Engineer: A leucine on one helix of our target, pyridoxamine 5'-phosphate oxidase from Streptomycetaceae, offers a greasy spot among acidic side chains. The starting binder is a 69-residue miniprotein.

The target sequence is: MTDAPSPLVRALVAHPVLAAPGYPAPDHGPTGPGELFTAWLLEALAAGVPDAQVLALSTVDAEGRPDARVLVLRDVELPAAAWHFWTEPESPKARQFAARPDAALTVYWPLHGRQVRLRGPVRPSPGCTTPSPGLHCYALHAAEAEFWQAGPDRHHLRRRHTRTPSGWTDTGWTDTRLPG

The starting binder is: MEEGFSPEQRRKLAAVKEWLASPYPNSARSRRIRNWLLRRVINAFIATNRRRAAARRSGGGGRRRRRRR

Predicted structure:
């Protein structure tokens, strides 16, 4: 009906995203996606990115619908590439991945213009100690990982890994340039 | 390479070293991964200090320089 953007649309457009994007390090070091994720996390923490260890966990409910919330990453298990967190086993998220383990973890670090997407099953992680008897340890065992970094003039970079019996595939860094 | 790090940066570096030592077996591969990760943290602190030094050289205190959109 209306052709004019709403006040909300105008406010959102006036606040640009990716205003000072970082450039990717040329990095082919000792690499699986767990190691690269850990490097990016540590760099974000060192640079003072707030809540750099806070990730969004996506799960599937009993009706097959997506659900999501944020949580605190507690560890990255290397070289296995498992992302550990604590939660209550009676929480809705824990009941969800007990019934269906498919999950994803996502993080975005604004200062660096970096995103990581991890997909895989969540399983209990026995032998872990938490500060409270009501908190249990769980881990997402990544089967897929995608690294994204903002680049100049919308030349953003993407790198994907898929788990194999012998390790990981690796697309290398590819340019995702947006039409513009 | 720790010269010029703040006390907070030194504490964070020590915590990272402790964290990296705990979950890894002591092998040549695990030592290479740990050293690679430590180098990246050190370089990130150096980069942070360079940004802060550059901001001090260009900054006054006035808000007039922040008119850009």
């Amino acid at each position: 009906m209306t052709d004019a953007p709403s006040p909300l649309v105008r406010a959102l457009v006036a606040h640009p995203v990716l205003a000072a994007p970082g450039y990717p390090a040329p990095d082919h070091g000792p690499t699986g996606p767990g190691e690269l994720f850990t490097a990016w996390l540590l760099e974000a923490l060192a640079a003072g990115v707030p809540d750099a260890q806070v990730l969004a966990l996506s799960t599937v409910d009993a009706e097959g619908r997506p659900d999501a919330r944020v949580l605190v990453l507690r560890d990255v298990e290397l070289p296995a590439a498992a992302w550990h967190f604590w939660t209550e086993p009676e929480s809705p998220k824990a009941r969800q991945f007990a019934a269906r383990p498919d999950a994803a973890l996502t993080v975005y670090w604004p200062l660096h213009g970096r995103q990581v997407r991890l997909r895989g099953p969540v399983r209990p992680s026995p032998g872990c100690t938490t500060p409270s008897p009501g908190l249990h340890c769980y881990a997402l065992h990544a089967a897929e990982a995608e690294f994204w970094q903002a680049g100049p003039d919308r030349h953003h970079l993407r790198r994907r890994h898929t788990r194999t019996p012998s390790g990981w595939t690796d697309t290398g860094w590819t340019d995702t340039r947006l039409p513009g | 390479m720790e010269e010029g790090f703040s006390p907070e940066q030194r504490r964070k570096l020590a915590a990272v070293k402790e964290w990296l030592a705990s979950p890894y077996p002591n092998s040549a591969r695990s030592r290479r991964i740990r050293n690679w990760l430590l180098r990246r943290v050190i370089n990130a602190f150096i980069a942070t200090n360079r940004r802060r030094a550059a901001a001090r050289r260009s900054g006054g205190g006035g808000r007039r320089r922040r008119r850009r959109r």

Analyst: That leucine is the target's Leu42, which the binder meets with its first and third helices. All structures and binding outcomes here are computed predictions, and none has been measured.

Engineer: In the binder's first helix, Lys12 only grazes the target's Leu45. What does Lys12→Ser do?

Analyst: The mutant ranks about level with the starting design, which remains the parent. Ser12 has no lasting contact, while binder Trp36 picks up target Thr31. The lysine's glancing touch seems to contribute little here.

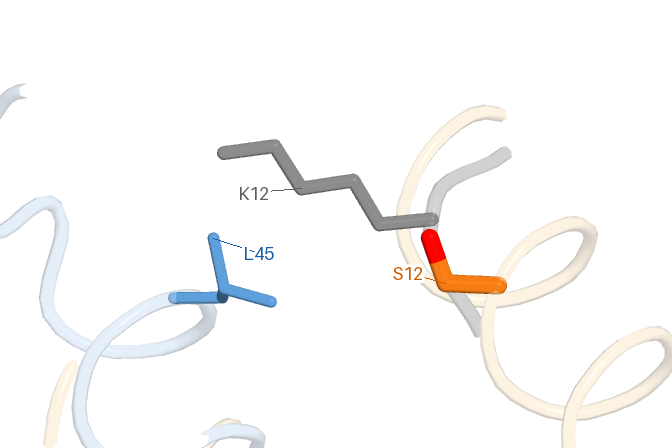
Binder Lys12→Ser beside target Leu45, with the old side chain gray, the new one orange and target residues blue. Only one of the repeated predictions is pictured each time, with dashes for its possible hydrogen bonds; the text follows the consensus of the predictions, so the two can differ.

Engineer: Ile33, in the binder's third helix, rests against target Pro30 and Glu35. How about Ile33→Val?

Analyst: The predicted effect is neutral, so the parent stays. Valine keeps Glu35 and trades Pro30 for the target's Thr31, apparently an even exchange.

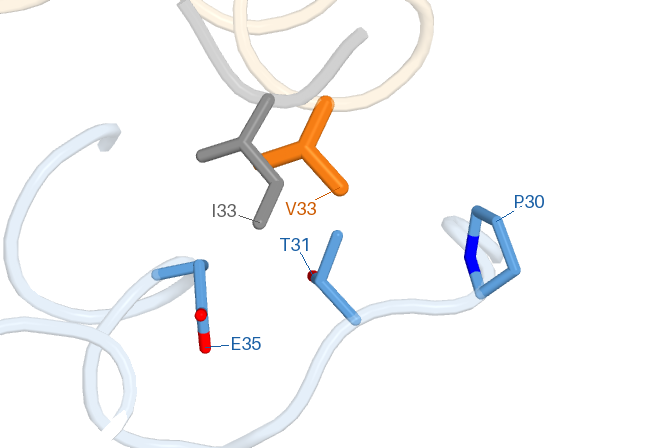
Binder Ile33→Val with target Pro30, Thr31 and Glu35.

Engineer: Binder Arg40, on the same helix, forms salt bridges with target Asp27 and Glu43 and lies against Ala39, though near the positive Arg114. What about Arg40→Pro?

Analyst: It is expected to be a far weaker binder, and no reliable bound arrangement emerges. Proline cannot form salt bridges and tends to break helices, so either the lost charge or a distorted backbone could be responsible.

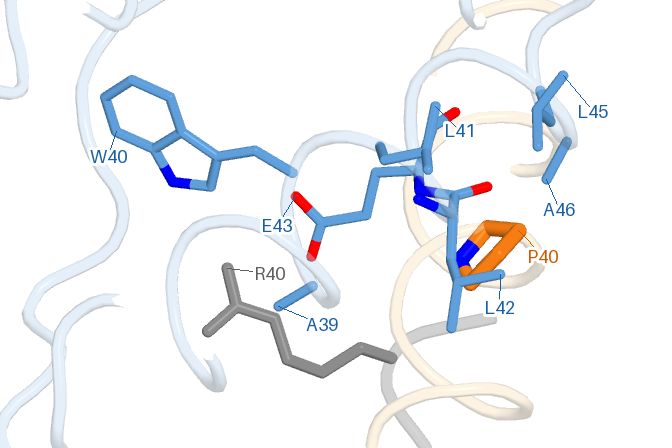
Binder Arg40→Pro, laid onto the parent's pose, near target Ala39, Leu42 and Glu43.

Engineer: Back at binder Ile33, against target Pro30 and Glu35, what happens with Ile33→Leu?

Analyst: That mutant ranks worse. Leucine holds Glu35 but loses Pro30 and, unlike valine, gains nothing in return. A side chain that branches next to the backbone may fit this spot better.

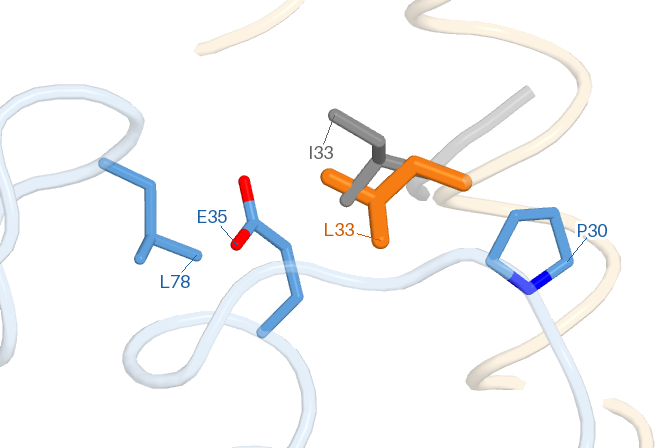
Binder Ile33→Leu with target Pro30, Glu35 and Leu78.

Engineer: Pro25, in the binder's second helix, has no persistent contact with the target. And Pro25→Val?

Analyst: The modelled interface improves, and this becomes the parent. Val25 only brushes target Leu78, but the binder repositions and its Tyr24 now lies against target Glu77. Removing proline's backbone constraint may let this helix settle differently.

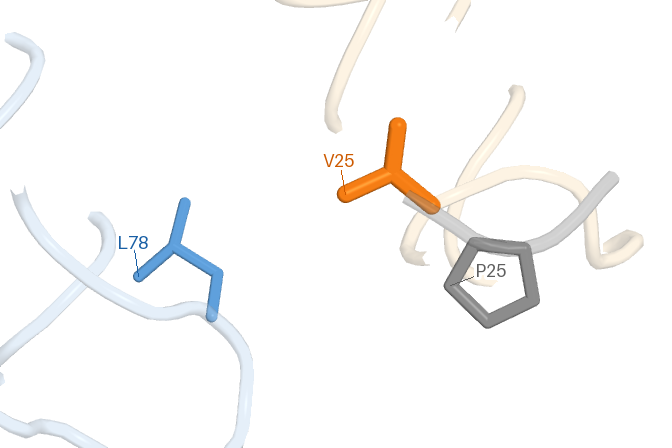
Binder Pro25→Val near target Leu78.

Engineer: With binder Tyr24 on target Glu77, and binder Ala44 in the third helix on target Glu43, how does Tyr24→Trp + Ala44→Arg fare?

Analyst: It is a much poorer predicted binder, with no trustworthy placement on the target. Both substitutions add bulk at contact points, and arginine may lack room despite the attractive acid nearby. This pair alone cannot tell us which is responsible.

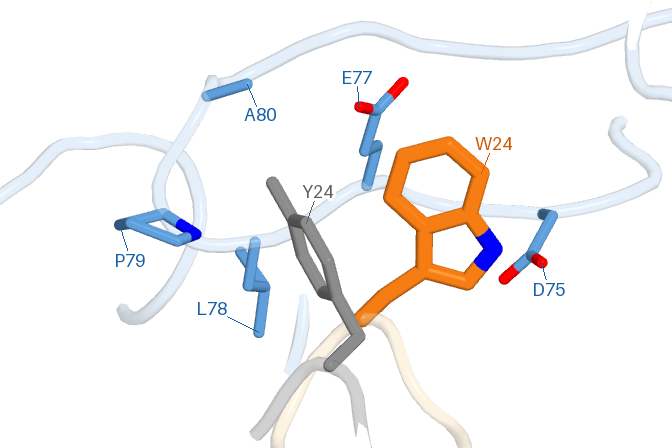
Binder Tyr24→Trp, laid onto the parent's pose, near target Asp75, Glu77 and Leu78.

Engineer: Further along the third helix, binder Thr48 hydrogen-bonds to the backbone of target Ala46. What comes of Thr48→Val?

Analyst: The predicted effect is positive, and Val48 is carried forward. It sits against target Ala47, the binder shifts, and binder Trp36 gains target Thr31. Valine has threonine's shape with a methyl replacing the hydroxyl, so this alanine patch seems to prefer nonpolar contact to that hydrogen bond.

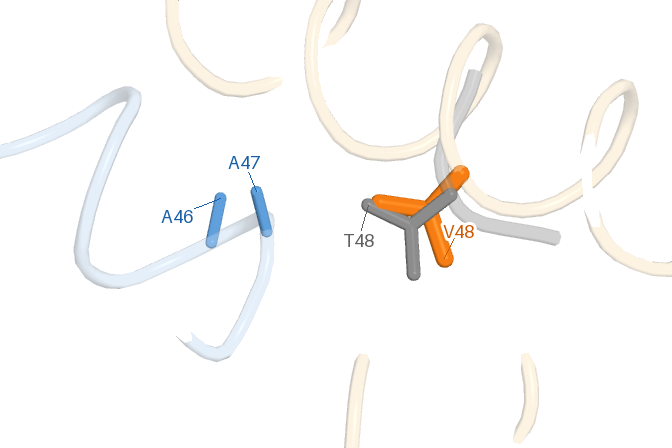
Binder Thr48→Val with target Ala46 and Ala47.

Engineer: Ala28, in the binder's second helix, makes no stable contact. What does Ala28→Gln give?

Analyst: A poorer predicted binder, so the parent keeps alanine. Gln28 finds no stable partner either, and the contacts don't explain the decline.

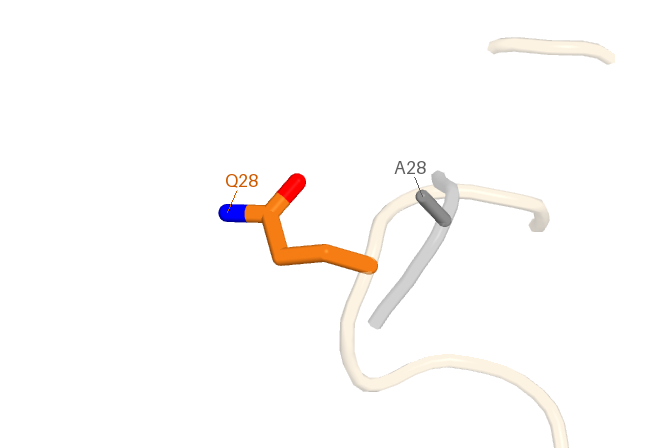
Binder Ala28→Gln, with no target residue close enough to draw.

Engineer: Arg67, in the binder's tail, also has no regular partner on the target. Does Arg67→Ala matter?

Analyst: The ranking is essentially unchanged, and so is the parent. Ala67 is equally unengaged, which fits a position outside the interface.

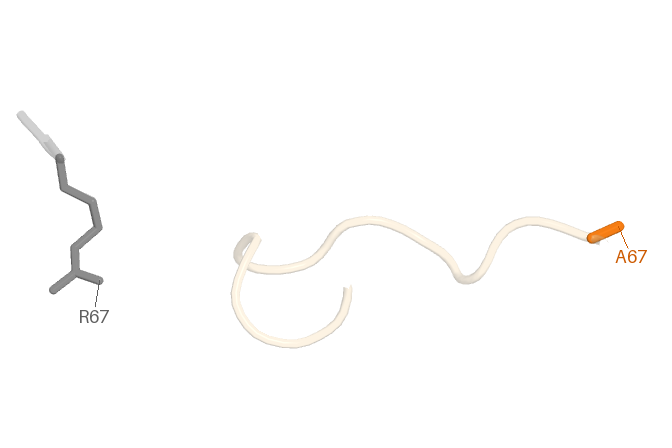
Binder Arg67→Ala, with the old binder laid onto the new pose and no target residue close enough to draw.

Engineer: Binder Phe45, in the third helix, leans on target Ala46, while binder Ala28 is still free. What about Ala28→Gln + Phe45→Leu?

Analyst: This is expected to be a stronger binder, and both substitutions enter the parent. Binder Leu45 keeps Ala46, Gln28 forms a backbone-to-backbone hydrogen bond with target Leu78, and binder Lys12 bonds to the backbone of the target's Leu45. The smaller leucine may allow closer seating. Glutamine alone was unfavorable, but without leucine alone we cannot say whether it acts independently or the two cooperate.

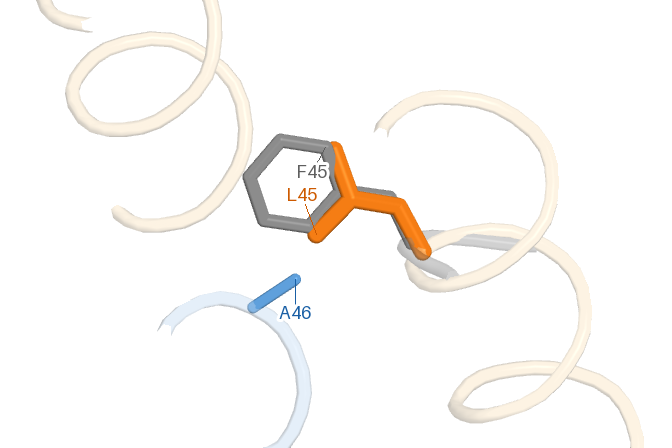
Binder Phe45→Leu beside target Ala46.

Engineer: In this parent, binder Ile33 touches only target Glu35. How does Ile33→Val do now?

Analyst: This time the modelled interface deteriorates. Valine keeps Glu35, and binder Arg29 gains target Leu78, but the Thr31 contact that valine made earlier is absent. Perhaps nothing now makes up for the smaller side chain. A neutral substitution need not stay neutral in another parent.

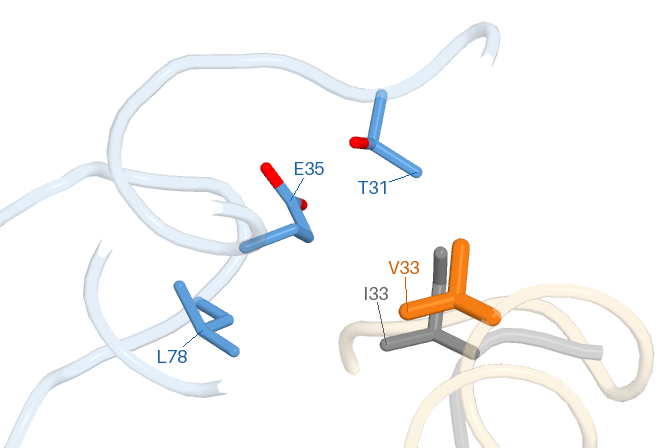
Binder Ile33→Val with target Thr31, Glu35 and Leu78.

Engineer: The binder's Leu45 rests on target Ala46. What is the effect of Leu45→His?

Analyst: It ranks far worse. Histidine still touches Ala46, and binder Arg29 gains target Val76 and Leu78. However, binder Lys12 loses its hydrogen bond to the target's Leu45, and binder Trp19 loses its bond to target Asp75. A polar ring probably suits this nonpolar spot poorly and unsettles the first helix.

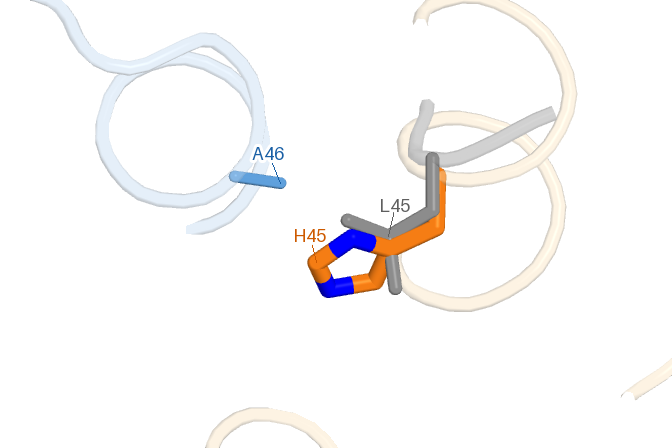
Binder Leu45→His beside target Ala46.

Engineer: Ser27, in the binder's second helix, contacts target Glu77 and hydrogen-bonds to the backbone of Leu78. With binder Leu45 still on target Ala46, what about Ser27→Glu + Leu45→Ile?

Analyst: The predicted effect is strongly negative. The binder moves, Glu27 has no lasting contact, and Ile45 hardly reaches Ala46. Glutamate may be repelled by the target's Asp75 and Glu77, and isoleucine's branching may fit badly, but their effects cannot be separated.

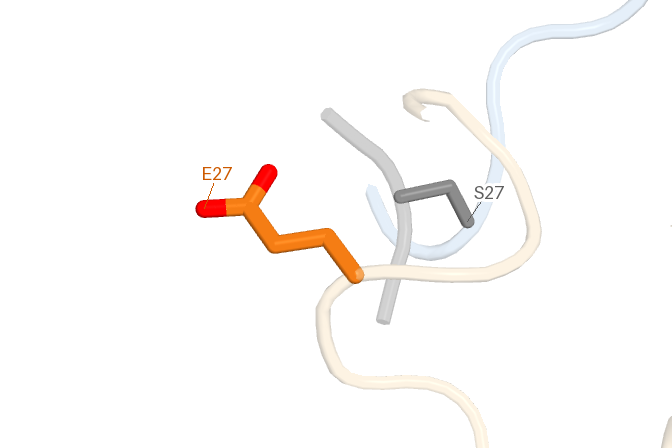
Binder Ser27→Glu, with the old binder laid onto the new pose and no target residue close enough to draw.

Engineer: Val16, in the binder's first helix, sits against target Leu42. How does Val16→Tyr turn out?

Analyst: It is expected to be a much weaker binder. Yet tyrosine touches the target's Leu42, Leu45 and Ala46 and hydrogen-bonds to the backbones of the latter two. Those contacts don't explain the loss, though the large ring may crowd the binder's own helices.

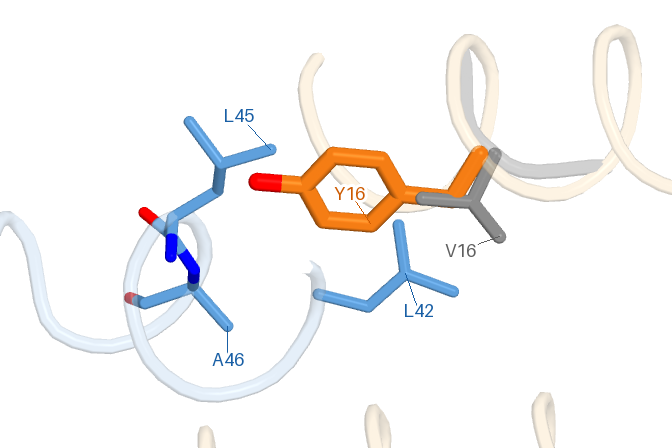
Binder Val16→Tyr with target Leu42, Leu45 and Ala46.

Engineer: Binder Leu37, in the third helix, nestles among target Thr38, Ala39 and Leu42. And Leu37→Met?

Analyst: The modelled interface deteriorates sharply. Methionine keeps Thr38 and reaches the target's Glu35, but gives up Ala39 and Leu42. Leucine's forked end probably covers this hydrophobic patch in a way an unbranched chain does not.

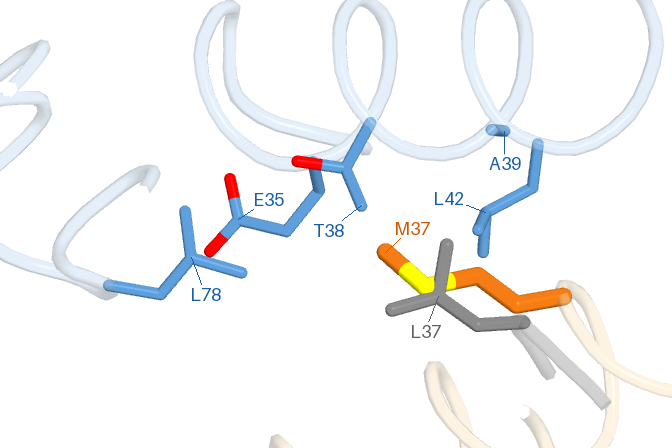
Binder Leu37→Met with target Glu35, Thr38, Ala39 and Leu42.

Engineer: Binder Tyr24 now lies against target Asp75. What does Tyr24→Trp do by itself?

Analyst: It ranks worse, even though tryptophan spreads across the target's Asp75, Glu77 and Leu78. A larger ring without the hydroxyl may suit this acidic strand less well. That could be part of the earlier decline with Ala44→Arg, although the parent was different.

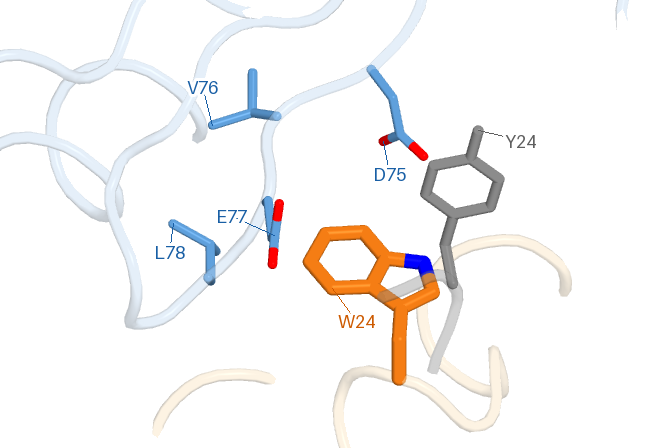
Binder Tyr24→Trp, with the old binder laid onto the new pose, near target Asp75, Val76, Glu77 and Leu78.

Engineer: Binder Ser27 still has target Glu77 and the backbone of Leu78. What about Ser27→Arg?

Analyst: It is a better predicted binder and becomes the parent, though Arg27 has no steady contact itself. The binder shifts so that its Tyr24 hydrogen-bonds to target Asp75, while its Gln28 lies against target Glu77 and bonds to the Leu78 backbone. Binder Val16 leaves target Leu42, and binder Trp19 loses its bond to Asp75. Positive charge near an acidic strand may encourage this arrangement, which would also fit the glutamate mutant.

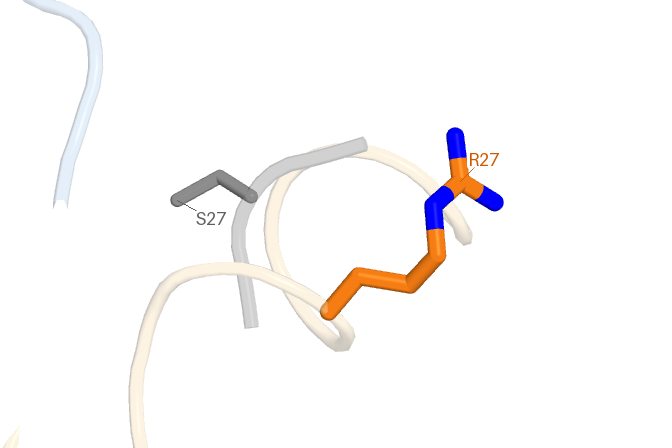
Binder Ser27→Arg, with the old binder laid onto the new pose and no target residue close enough to draw.

Engineer: Binder Gln28 now lies along target Glu77 and Leu78, with that bond to the Leu78 backbone. How does Gln28→Asn compare?

Analyst: The predicted effect is negative. Asparagine only skims target Leu78 and Pro79, and the binder moves again. Its Tyr24 swaps target Asp75 for a hydrogen bond to target Trp86, while its Val16 and Trp19 regain their former partners. In this parent, the shorter amide seems unable to hold the strand as glutamine does.

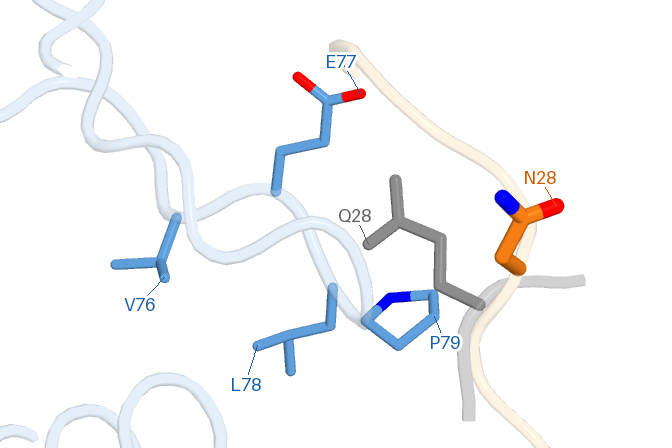
Binder Gln28→Asn with target Val76, Glu77, Leu78 and Pro79.

Engineer: Which design is best overall?

Analyst: The one carrying Pro25→Val + Ser27→Arg + Ala28→Gln + Phe45→Leu + Thr48→Val. It ranks far better than the start, and its interface is predicted with confidence.

Its sequence is: MEEGFSPEQRRKLAAVKEWLASPYVNRQRSRRIRNWLLRRVINALIAVNRRRAAARRSGGGGRRRRRRR

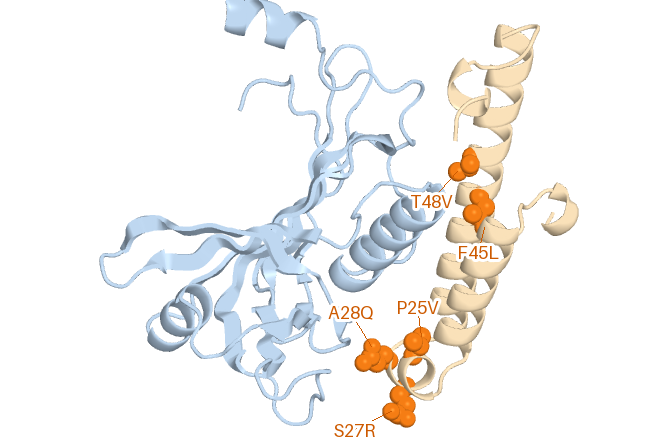
The whole final complex, with the target pale blue, the binder pale orange and side chains that differ from the start as orange spheres.

Engineer: So what does this target want from a binder?

Analyst: The predictions favor well-fitted nonpolar side chains along the binder's third helix: Ile33 on target Pro30 and Glu35, Leu37 on target Thr38, Ala39 and Leu42, and Leu45 and Val48 on target Ala46 and Ala47. Binder Arg40 pairs with target Asp27 and Glu43. Binder Trp36 and Val41 add to this face, though neither was varied.

By the target's acidic strand, they favor binder Tyr24 bonding to Asp75, Gln28 reaching Glu77 and Leu78, and valine and arginine nearby at binder positions 25 and 27.

They argue against proline at binder position 40, a polar ring at 45, methionine at 37, bigger side chains at 16 and 24, and possibly an acid at 27. Extra contacts alone do not ensure stronger predicted binding here, and side chains that hardly touch the target can still change how the binder sits.